Interviewer: The target is a DUF3293 domain-containing protein from Castellaniella, with this sequence: MMPGGHPLDAAYRAAHYRIETAPPLILRIGQTHPALAARFPHGGVFLTACNPRSRRLRPAANARRMRALCRAVERAGHAWLPGRGLDPHGSWPDEPSLWVPGLPLESGLRLARRFDQNALVWCGPDTVARLVWTGPSPTAQARHIC

The starting design is a 77-residue minibinder: SYAKAILHYYIALPGMSFEEAYRVSKGLADRAKKENASQDIREDVLFFLRWVYNFEKEQGNKEGARRMAELIAEFLK

In silico complex, binder last:
């Protein structure tokens, strides 16, 4: 049994998760980020609504999805900062994203599932950036759990 | 056209001067009002303006953020 063997795991771990602060904060999976704790002592979640299930959408569709994500984050009572996902090898284009300070992990997972995302990046108090897989949506879980 | 500008701006913003970002933002806002753009387009433009506002605020550009707040307020009238 090989839990956590998602086919996109290597790509997601190689990506840079950039928060557009000054200077930018670059999150790397499995690394600590002490500068994050100085600015965001309660950690947060890095997520996107773009390109659900890693399928490229047209620009207008991604823009509408990002608007909807921003709205959902605000309804949950959280501010957000601009971010973007980067492929350091240039294999896929930069992807608009949000950093949501203080968003609890479970709240982030519910949002990521709602927007059909495979994963999010979570930083807890230890400043370690963790790749967290969303699993099936609540509707998909009611149907079948694999 | 709105979709092209929004996508370009989401990605290009870190490499733009504020004055260029403001010009693009104001152009989109003014065009959406002149064309009586649909609610969906106006909502997209509004969130685009707020994206620029948050970015400039986080860059420490207080004057830029203030100008974006004024643009947002005018757009919402």
């Amino acid at each position: 049994m090989m839990p956590g063997g998602h086919p996109l795991d290597a790509a997601y771990r190689a990506a840079h998760y950039r928060i557009e602060t000054a200077p930018p904060l670059i999150l790397r999976i499995g690394q600590t980020h002490p500068a994050l704790a100085a600015r965001f002592p309660h950690g947060g979640v890095f997520l996107t609504a773009c390109n659900p299930r890693s399928r490229r959408l047209r620009p207008a569709a991604n823009a509408r999805r990002m608007r909807a994500l921003c709205r959902a984050v605000e309804r949950a009572g959280h501010a957000w900062l601009p971010g973007r996902g980067l492929d350091p090898h240039g294999s896929w284009p930069d992807e608009p994203s949000l950093w949501v300070p203080g968003l609890p992990l479970e709240s982030g997972l519910r949002l990521a599932r709602r927007f059909d995302q495979n994963a999010l990046v979570w930083c807890g108090p230890d400043t370690v950036a963790r790749l967290v897989w969303t699993g099936p949506s609540p509707t998909a879980q009611a149907r079948h759990i694999c | 056209s709105y979709a092209k500008a929004i996508l370009h701006y989401y990605i290009a913003l870190p490499g733009m001067s504020f004055e260029e970002a403001y010009r693009v933002s104001k152009g989109l806002a003014d065009r959406a009002k002149k064309e009586n753009a649909s609610q969906d387009i106006r909502e997209d433009v509004l969130f685009f303006l707020r994206w620029v506002y948050n970015f400039e605020k986080e860059q420490g550009n207080k004057e830029g953020a203030r100008r974006m707040a004024e643009l947002i307020a005018e757009f919402l009238k």

What is the site like?

Designer: It spans helices, strands and loops, mixing nonpolar target residues such as Met66, Trp80 and Pro96 with charged ones such as Glu20, Arg67 and Glu74. The binder faces it with its first and third helices. All structures and binding changes here are computed, not measured, and reflect how a predictive model rates each variant's interface.

Interviewer: The first trial changes the binder's proline 14 to glutamine. What happens?

Designer: Pro14, in the first helix, rests against target Glu20. The mutation is predicted to impair binding, and no reliable placement emerges. Proline's rigid ring may help shape this part of the binder.

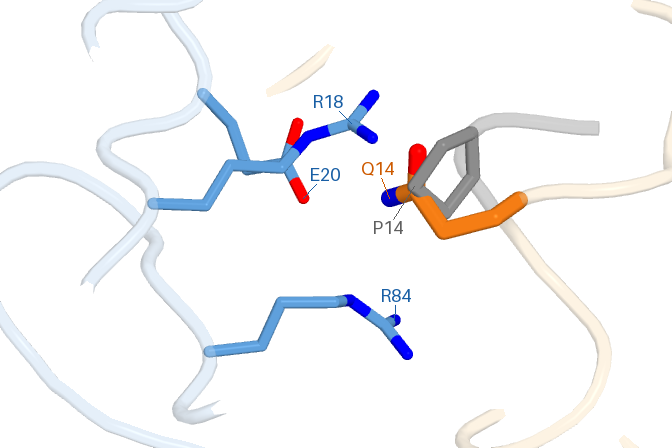
Proline 14 to glutamine, with the old side chain gray, the new one orange, and target Arg18, Glu20 and Arg84 blue. In every panel, a dashed line is a polar contact in that particular model; the description keeps to bonds found in a majority of the models.

Interviewer: And aspartate 44 to tyrosine?

Designer: Asp44, in the third helix, forms a salt bridge with target Arg67. This variant scores below the start, which remains the reference, meaning the best design so far. Its position is uncertain, but a bulky neutral ring probably cannot replace the charge pair.

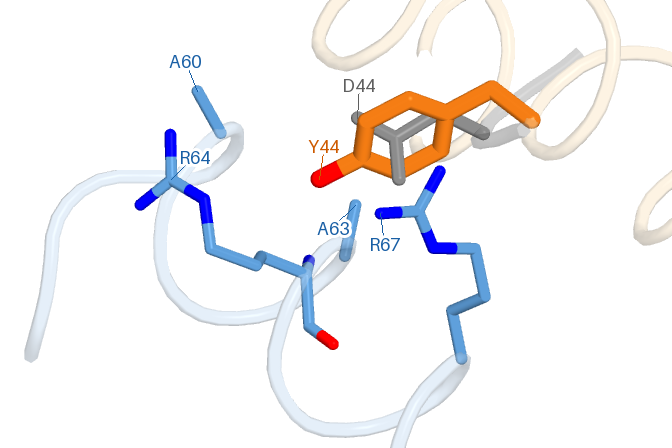
Aspartate 44 to tyrosine, near target Ala63, Arg64 and Arg67.

Interviewer: What about arginine 50 to serine?

Designer: Arg50, further along that helix, pairs with target Glu74. The modelled interface deteriorates, leaving the new contacts unclear. Serine likely lacks both the reach and the charge for that salt bridge.

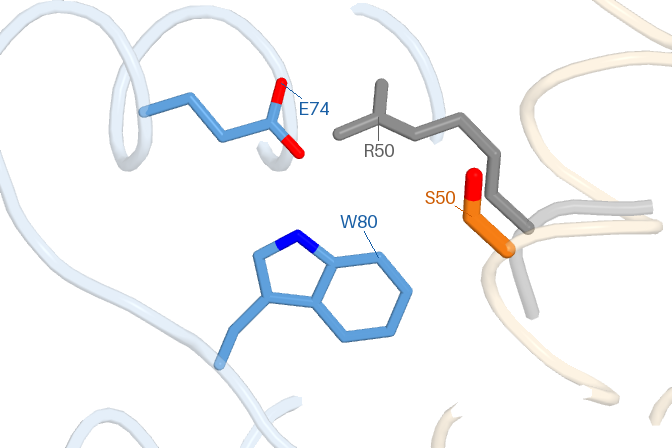
Arginine 50 to serine, with target Glu74 and Trp80.

Interviewer: How does isoleucine 11 to aspartate fare?

Designer: Ile11, in the first helix, touches target Asp94 and Pro96 and makes a backbone hydrogen bond with Arg84. The variant is a poorer predicted binder, with no dependable pose. Aspartate may sacrifice nonpolar packing while repelling Asp94.

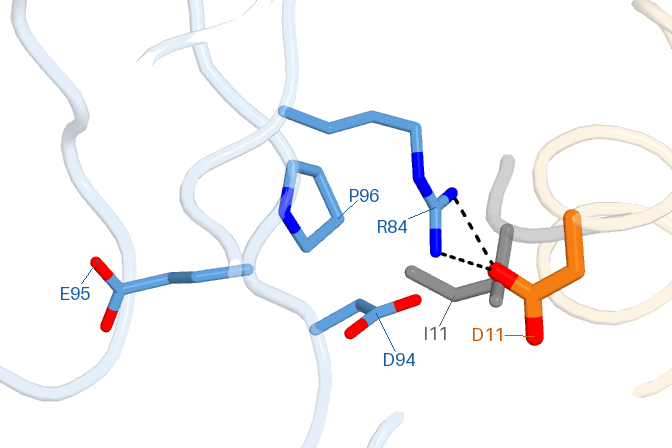
Isoleucine 11 to aspartate, among target Arg84, Asp94, Glu95 and Pro96.

Interviewer: What of aspartate 44 to leucine together with phenylalanine 47 to glutamine?

Designer: Asp44 pairs with target Arg67, while Phe47 lies against target Arg67, Cys70 and Arg71. The combination is predicted to bind more weakly and cannot be placed with certainty. Losing the charge, the aromatic packing or both could be responsible.

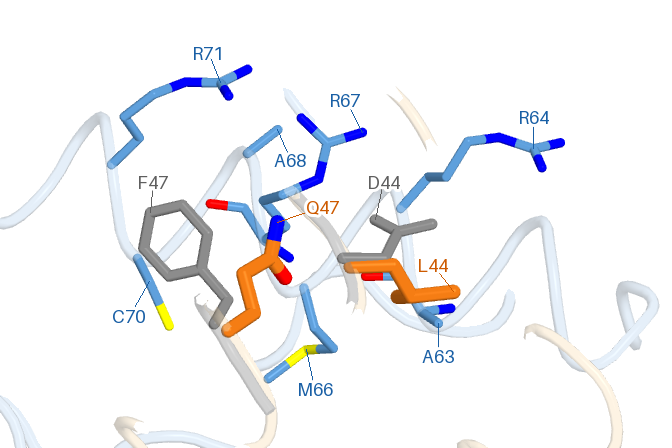
Aspartate 44 to leucine and phenylalanine 47 to glutamine, overlaid on the earlier design's pose near target Arg67, Cys70 and Arg71.

Interviewer: And arginine 50 to leucine?

Designer: This replaces the side chain that bridges to target Glu74, and it scores below the reference. The pose is unresolved, but with serine and leucine both falling short, the missing salt bridge is a plausible cause.

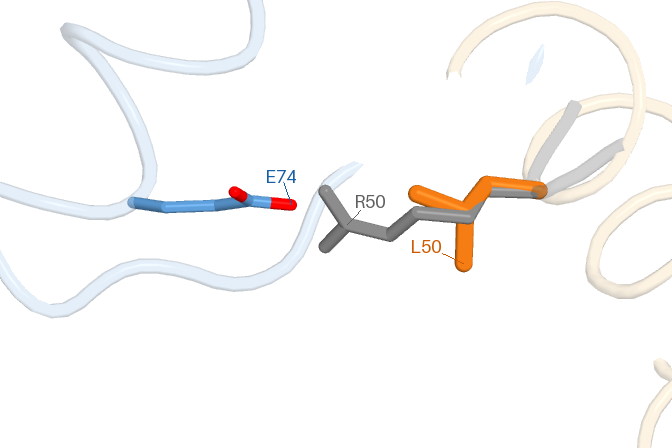
Arginine 50 to leucine, overlaid on the earlier design's pose beside target Glu74.

Interviewer: How about isoleucine 11 to methionine with aspartate 44 to proline?

Designer: Ile11 meets target Arg84, Asp94 and Pro96, and Asp44 meets target Arg67. Together the mutations are predicted to impair binding, and they give no trustworthy contacts. Proline removes a charge and may distort the third helix, though methionine's share cannot be separated.

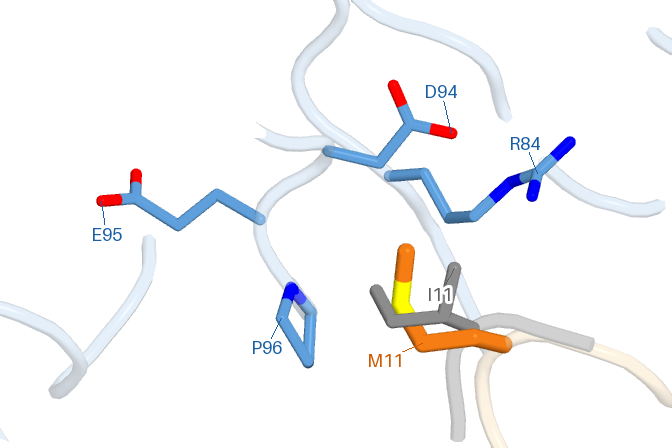
Isoleucine 11 to methionine, near target Arg84, Asp94 and Pro96.

Interviewer: What does glutamate 58 to histidine do?

Designer: Glu58, in the third helix, forms a salt bridge with target Arg39 and touches Leu81. The modelled interface improves greatly, and this becomes the reference. His58 keeps the Leu81 contact and makes a backbone hydrogen bond with Arg39. Binder Ile11 and Phe47 also gain packing against target Arg84 and Trp80, respectively. Shedding a negative charge near target Glu20 may let the binder settle better.

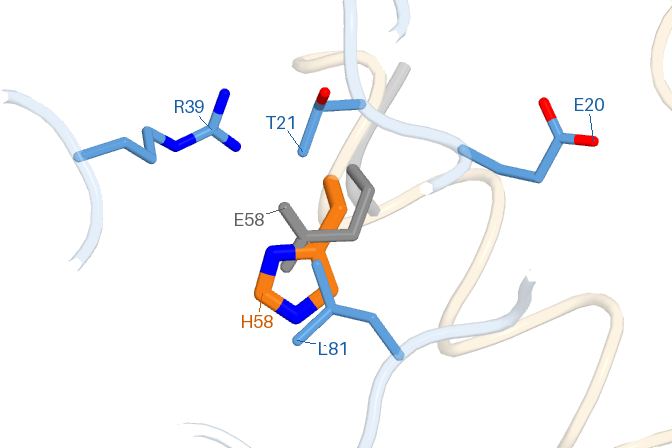
Glutamate 58 to histidine, with target Glu20, Thr21, Arg39 and Leu81.

Interviewer: On that background, what about arginine 50 to lysine plus glutamine 59 to isoleucine?

Designer: Arg50 pairs with target Glu74, and Gln59 hydrogen-bonds to the target backbone at Glu20 and Thr21. The variant scores far below the reference, with no convincing placement. Isoleucine's side chain cannot make those hydrogen bonds, and lysine, though positive, may not reproduce arginine's geometry. Either could matter.

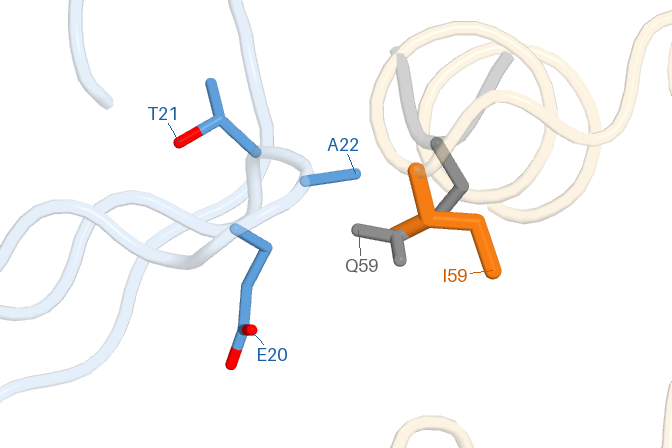
Glutamine 59 to isoleucine, beside target Glu20, Thr21 and Ala22.

Interviewer: And phenylalanine 55 to serine?

Designer: Phe55, in the third helix, leans on target Glu20. With serine the design is a much poorer predicted binder, and its pose is in doubt. Such a small side chain probably leaves the ring's space unfilled.

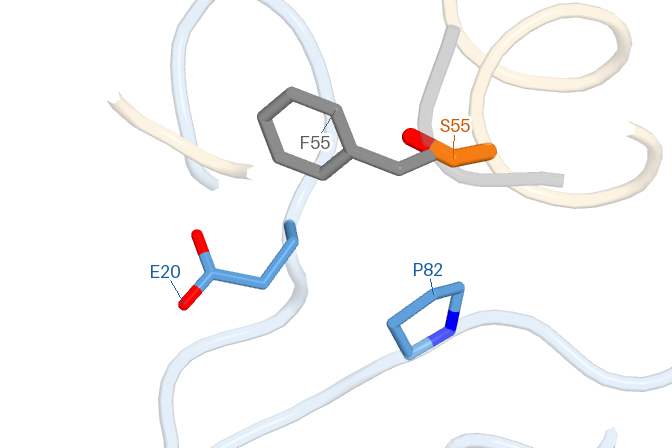
Phenylalanine 55 to serine, with target Glu20 and Pro82.

Interviewer: What comes of leucine 7 to phenylalanine?

Designer: In the reference, Leu7 on the first helix touches target Pro59, Asn62 and Pro96. The mutation is predicted to improve binding and is carried forward. Phe7 keeps those partners and adds Ala63, which binder Tyr10 now also meets. Binder Lys4 and Ile11 lose packing against target Pro59 and Glu95, respectively, but fuller coverage by the ring seems to outweigh that.

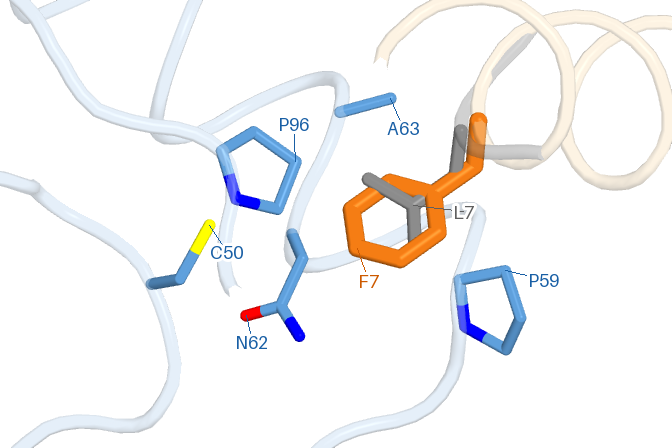
Leucine 7 to phenylalanine, among target Pro59, Asn62, Ala63 and Pro96.

Interviewer: How does tryptophan 51 to tyrosine compare?

Designer: Trp51, in the third helix, spans target Met66, Trp80, Pro82 and Leu98. The modelled interface deteriorates sharply. Tyrosine retains only Trp80 and Pro82, although binder Pro14 gains contact with target Arg84, and binder Phe55 with Pro82. A single ring is probably too small for this hydrophobic patch.

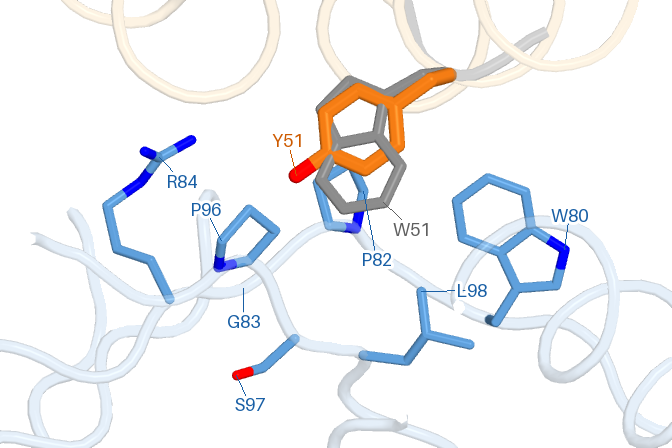
Tryptophan 51 to tyrosine, near target Trp80, Pro82 and Leu98.

Interviewer: What about phenylalanine 55 to tyrosine?

Designer: Phe55 sits against target Glu20. Predicted binding is essentially unchanged, so the reference keeps phenylalanine. Tyr55 makes the same contact. Alongside the serine trial, this suggests that the ring matters and the hydroxyl adds little.

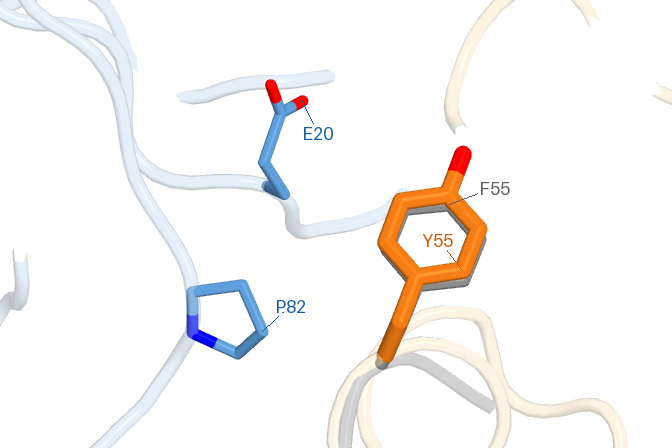
Phenylalanine 55 to tyrosine, beside target Glu20 and Pro82.

Interviewer: And lysine 4 to glutamate with aspartate 40 to glutamate?

Designer: Lys4, on the first helix, only grazes target Pro59, and Asp40, on the third, just reaches target Arg64 and Arg67. This variant is predicted to bind more tightly and becomes the reference. Glu4 rests on Pro59, while Glu40 lies against Arg64 and forms a salt bridge with it. Longer reach and a more negative binder may both suit this arginine-rich helix, but neither mutation is tested alone.

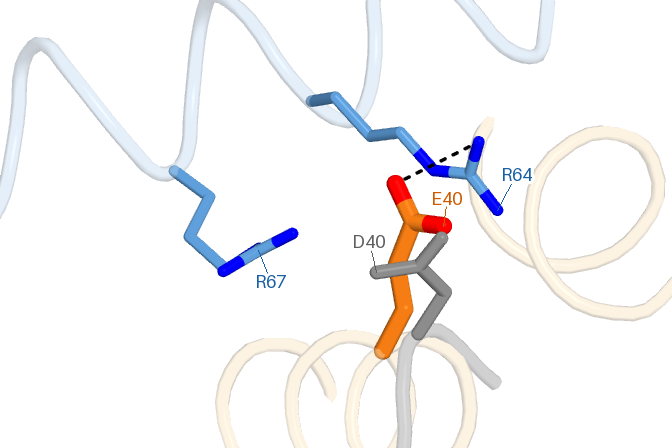
Aspartate 40 to glutamate, with target Arg64 and Arg67.

Interviewer: What happens with tyrosine 10 to methionine?

Designer: Tyr10, in the first helix, contacts target Ala63 and Pro96. Methionine scores above the reference and is kept. It touches target Met66 and Pro96 and makes a backbone hydrogen bond with Arg84. Binder Glu40 gains a backbone hydrogen bond with target Arg67, and binder Trp51 reaches target Cys70. A flexible nonpolar chain may fit here more closely than a rigid ring.

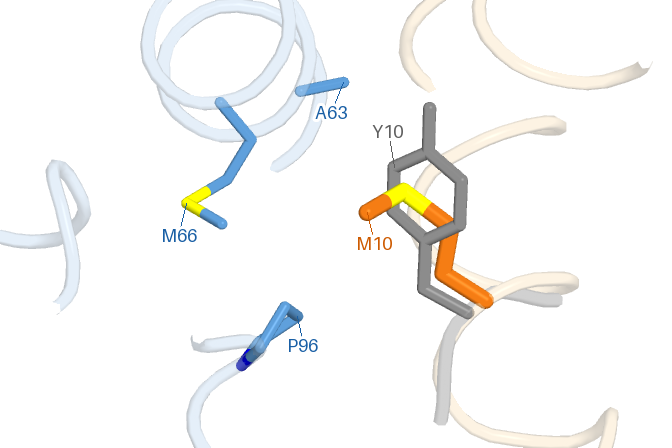
Tyrosine 10 to methionine, near target Ala63, Met66 and Pro96.

Interviewer: How about histidine 8 to tyrosine with glutamate 43 to glutamine?

Designer: His8 touches target Pro59, while Glu43 lies along target Arg67 and forms a salt bridge with it. The variant scores about level with the reference, and neither mutation is kept. Both packing contacts persist, but the bridge goes. Perhaps neighbouring binder acids suffice for Arg67, or the two changes offset each other.

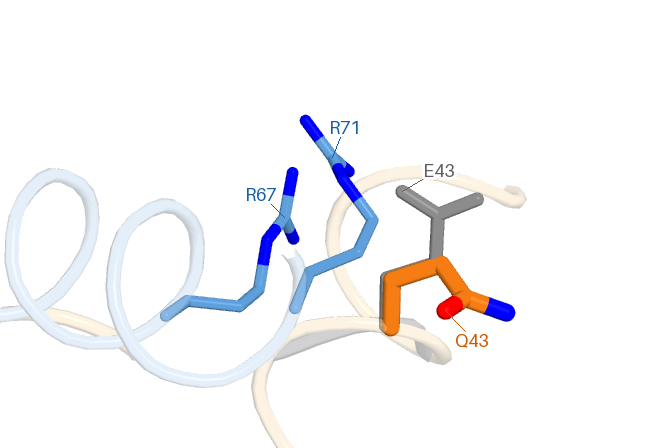
Glutamate 43 to glutamine, with target Arg67 and Arg71.

Interviewer: Which design ranks highest overall?

Designer: The one combining lysine 4 to glutamate, leucine 7 to phenylalanine, tyrosine 10 to methionine, aspartate 40 to glutamate and glutamate 58 to histidine. It is a far better predicted binder than the start, with a confidently modelled interface. Its sequence is: SYAEAIFHYMIALPGMSFEEAYRVSKGLADRAKKENASQEIREDVLFFLRWVYNFEKHQGNKEGARRMAELIAEFLK

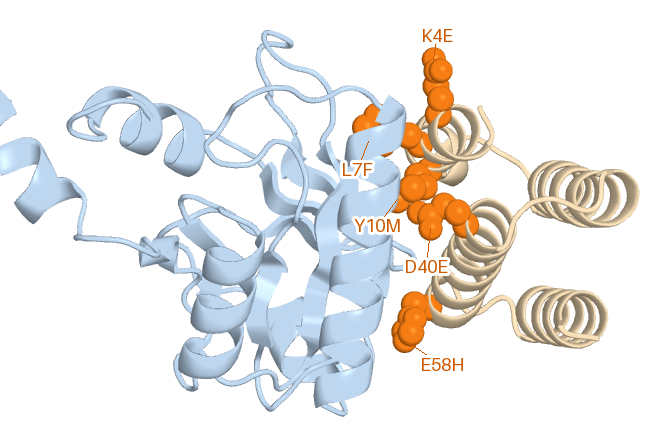
The whole final complex, with the target pale blue, the binder pale orange and side chains that differ from the start as orange spheres.

Interviewer: So what does this target want from a binder?

Designer: The predictions favor a well-filled nonpolar centre: tryptophan at binder position 51 across target Met66, Trp80, Pro82 and Leu98, phenylalanine at 7, and flexible methionine at 10. Around it they favor an aromatic ring at 55, histidine over glutamate at 58, and keeping Ile11 and Pro14. They also favor complementary charges, with binder Asp44 facing target Arg64 and Arg67, and binder Arg50 facing target Glu74. The binder's Glu4, Glu40, Phe47 and Gln59 look useful too, though only on evidence from paired mutations.

They argue against shrinking the aromatics at 51 and 55, removing the charges at 44 and 50, or putting aspartate at 11 beside the target's Asp94.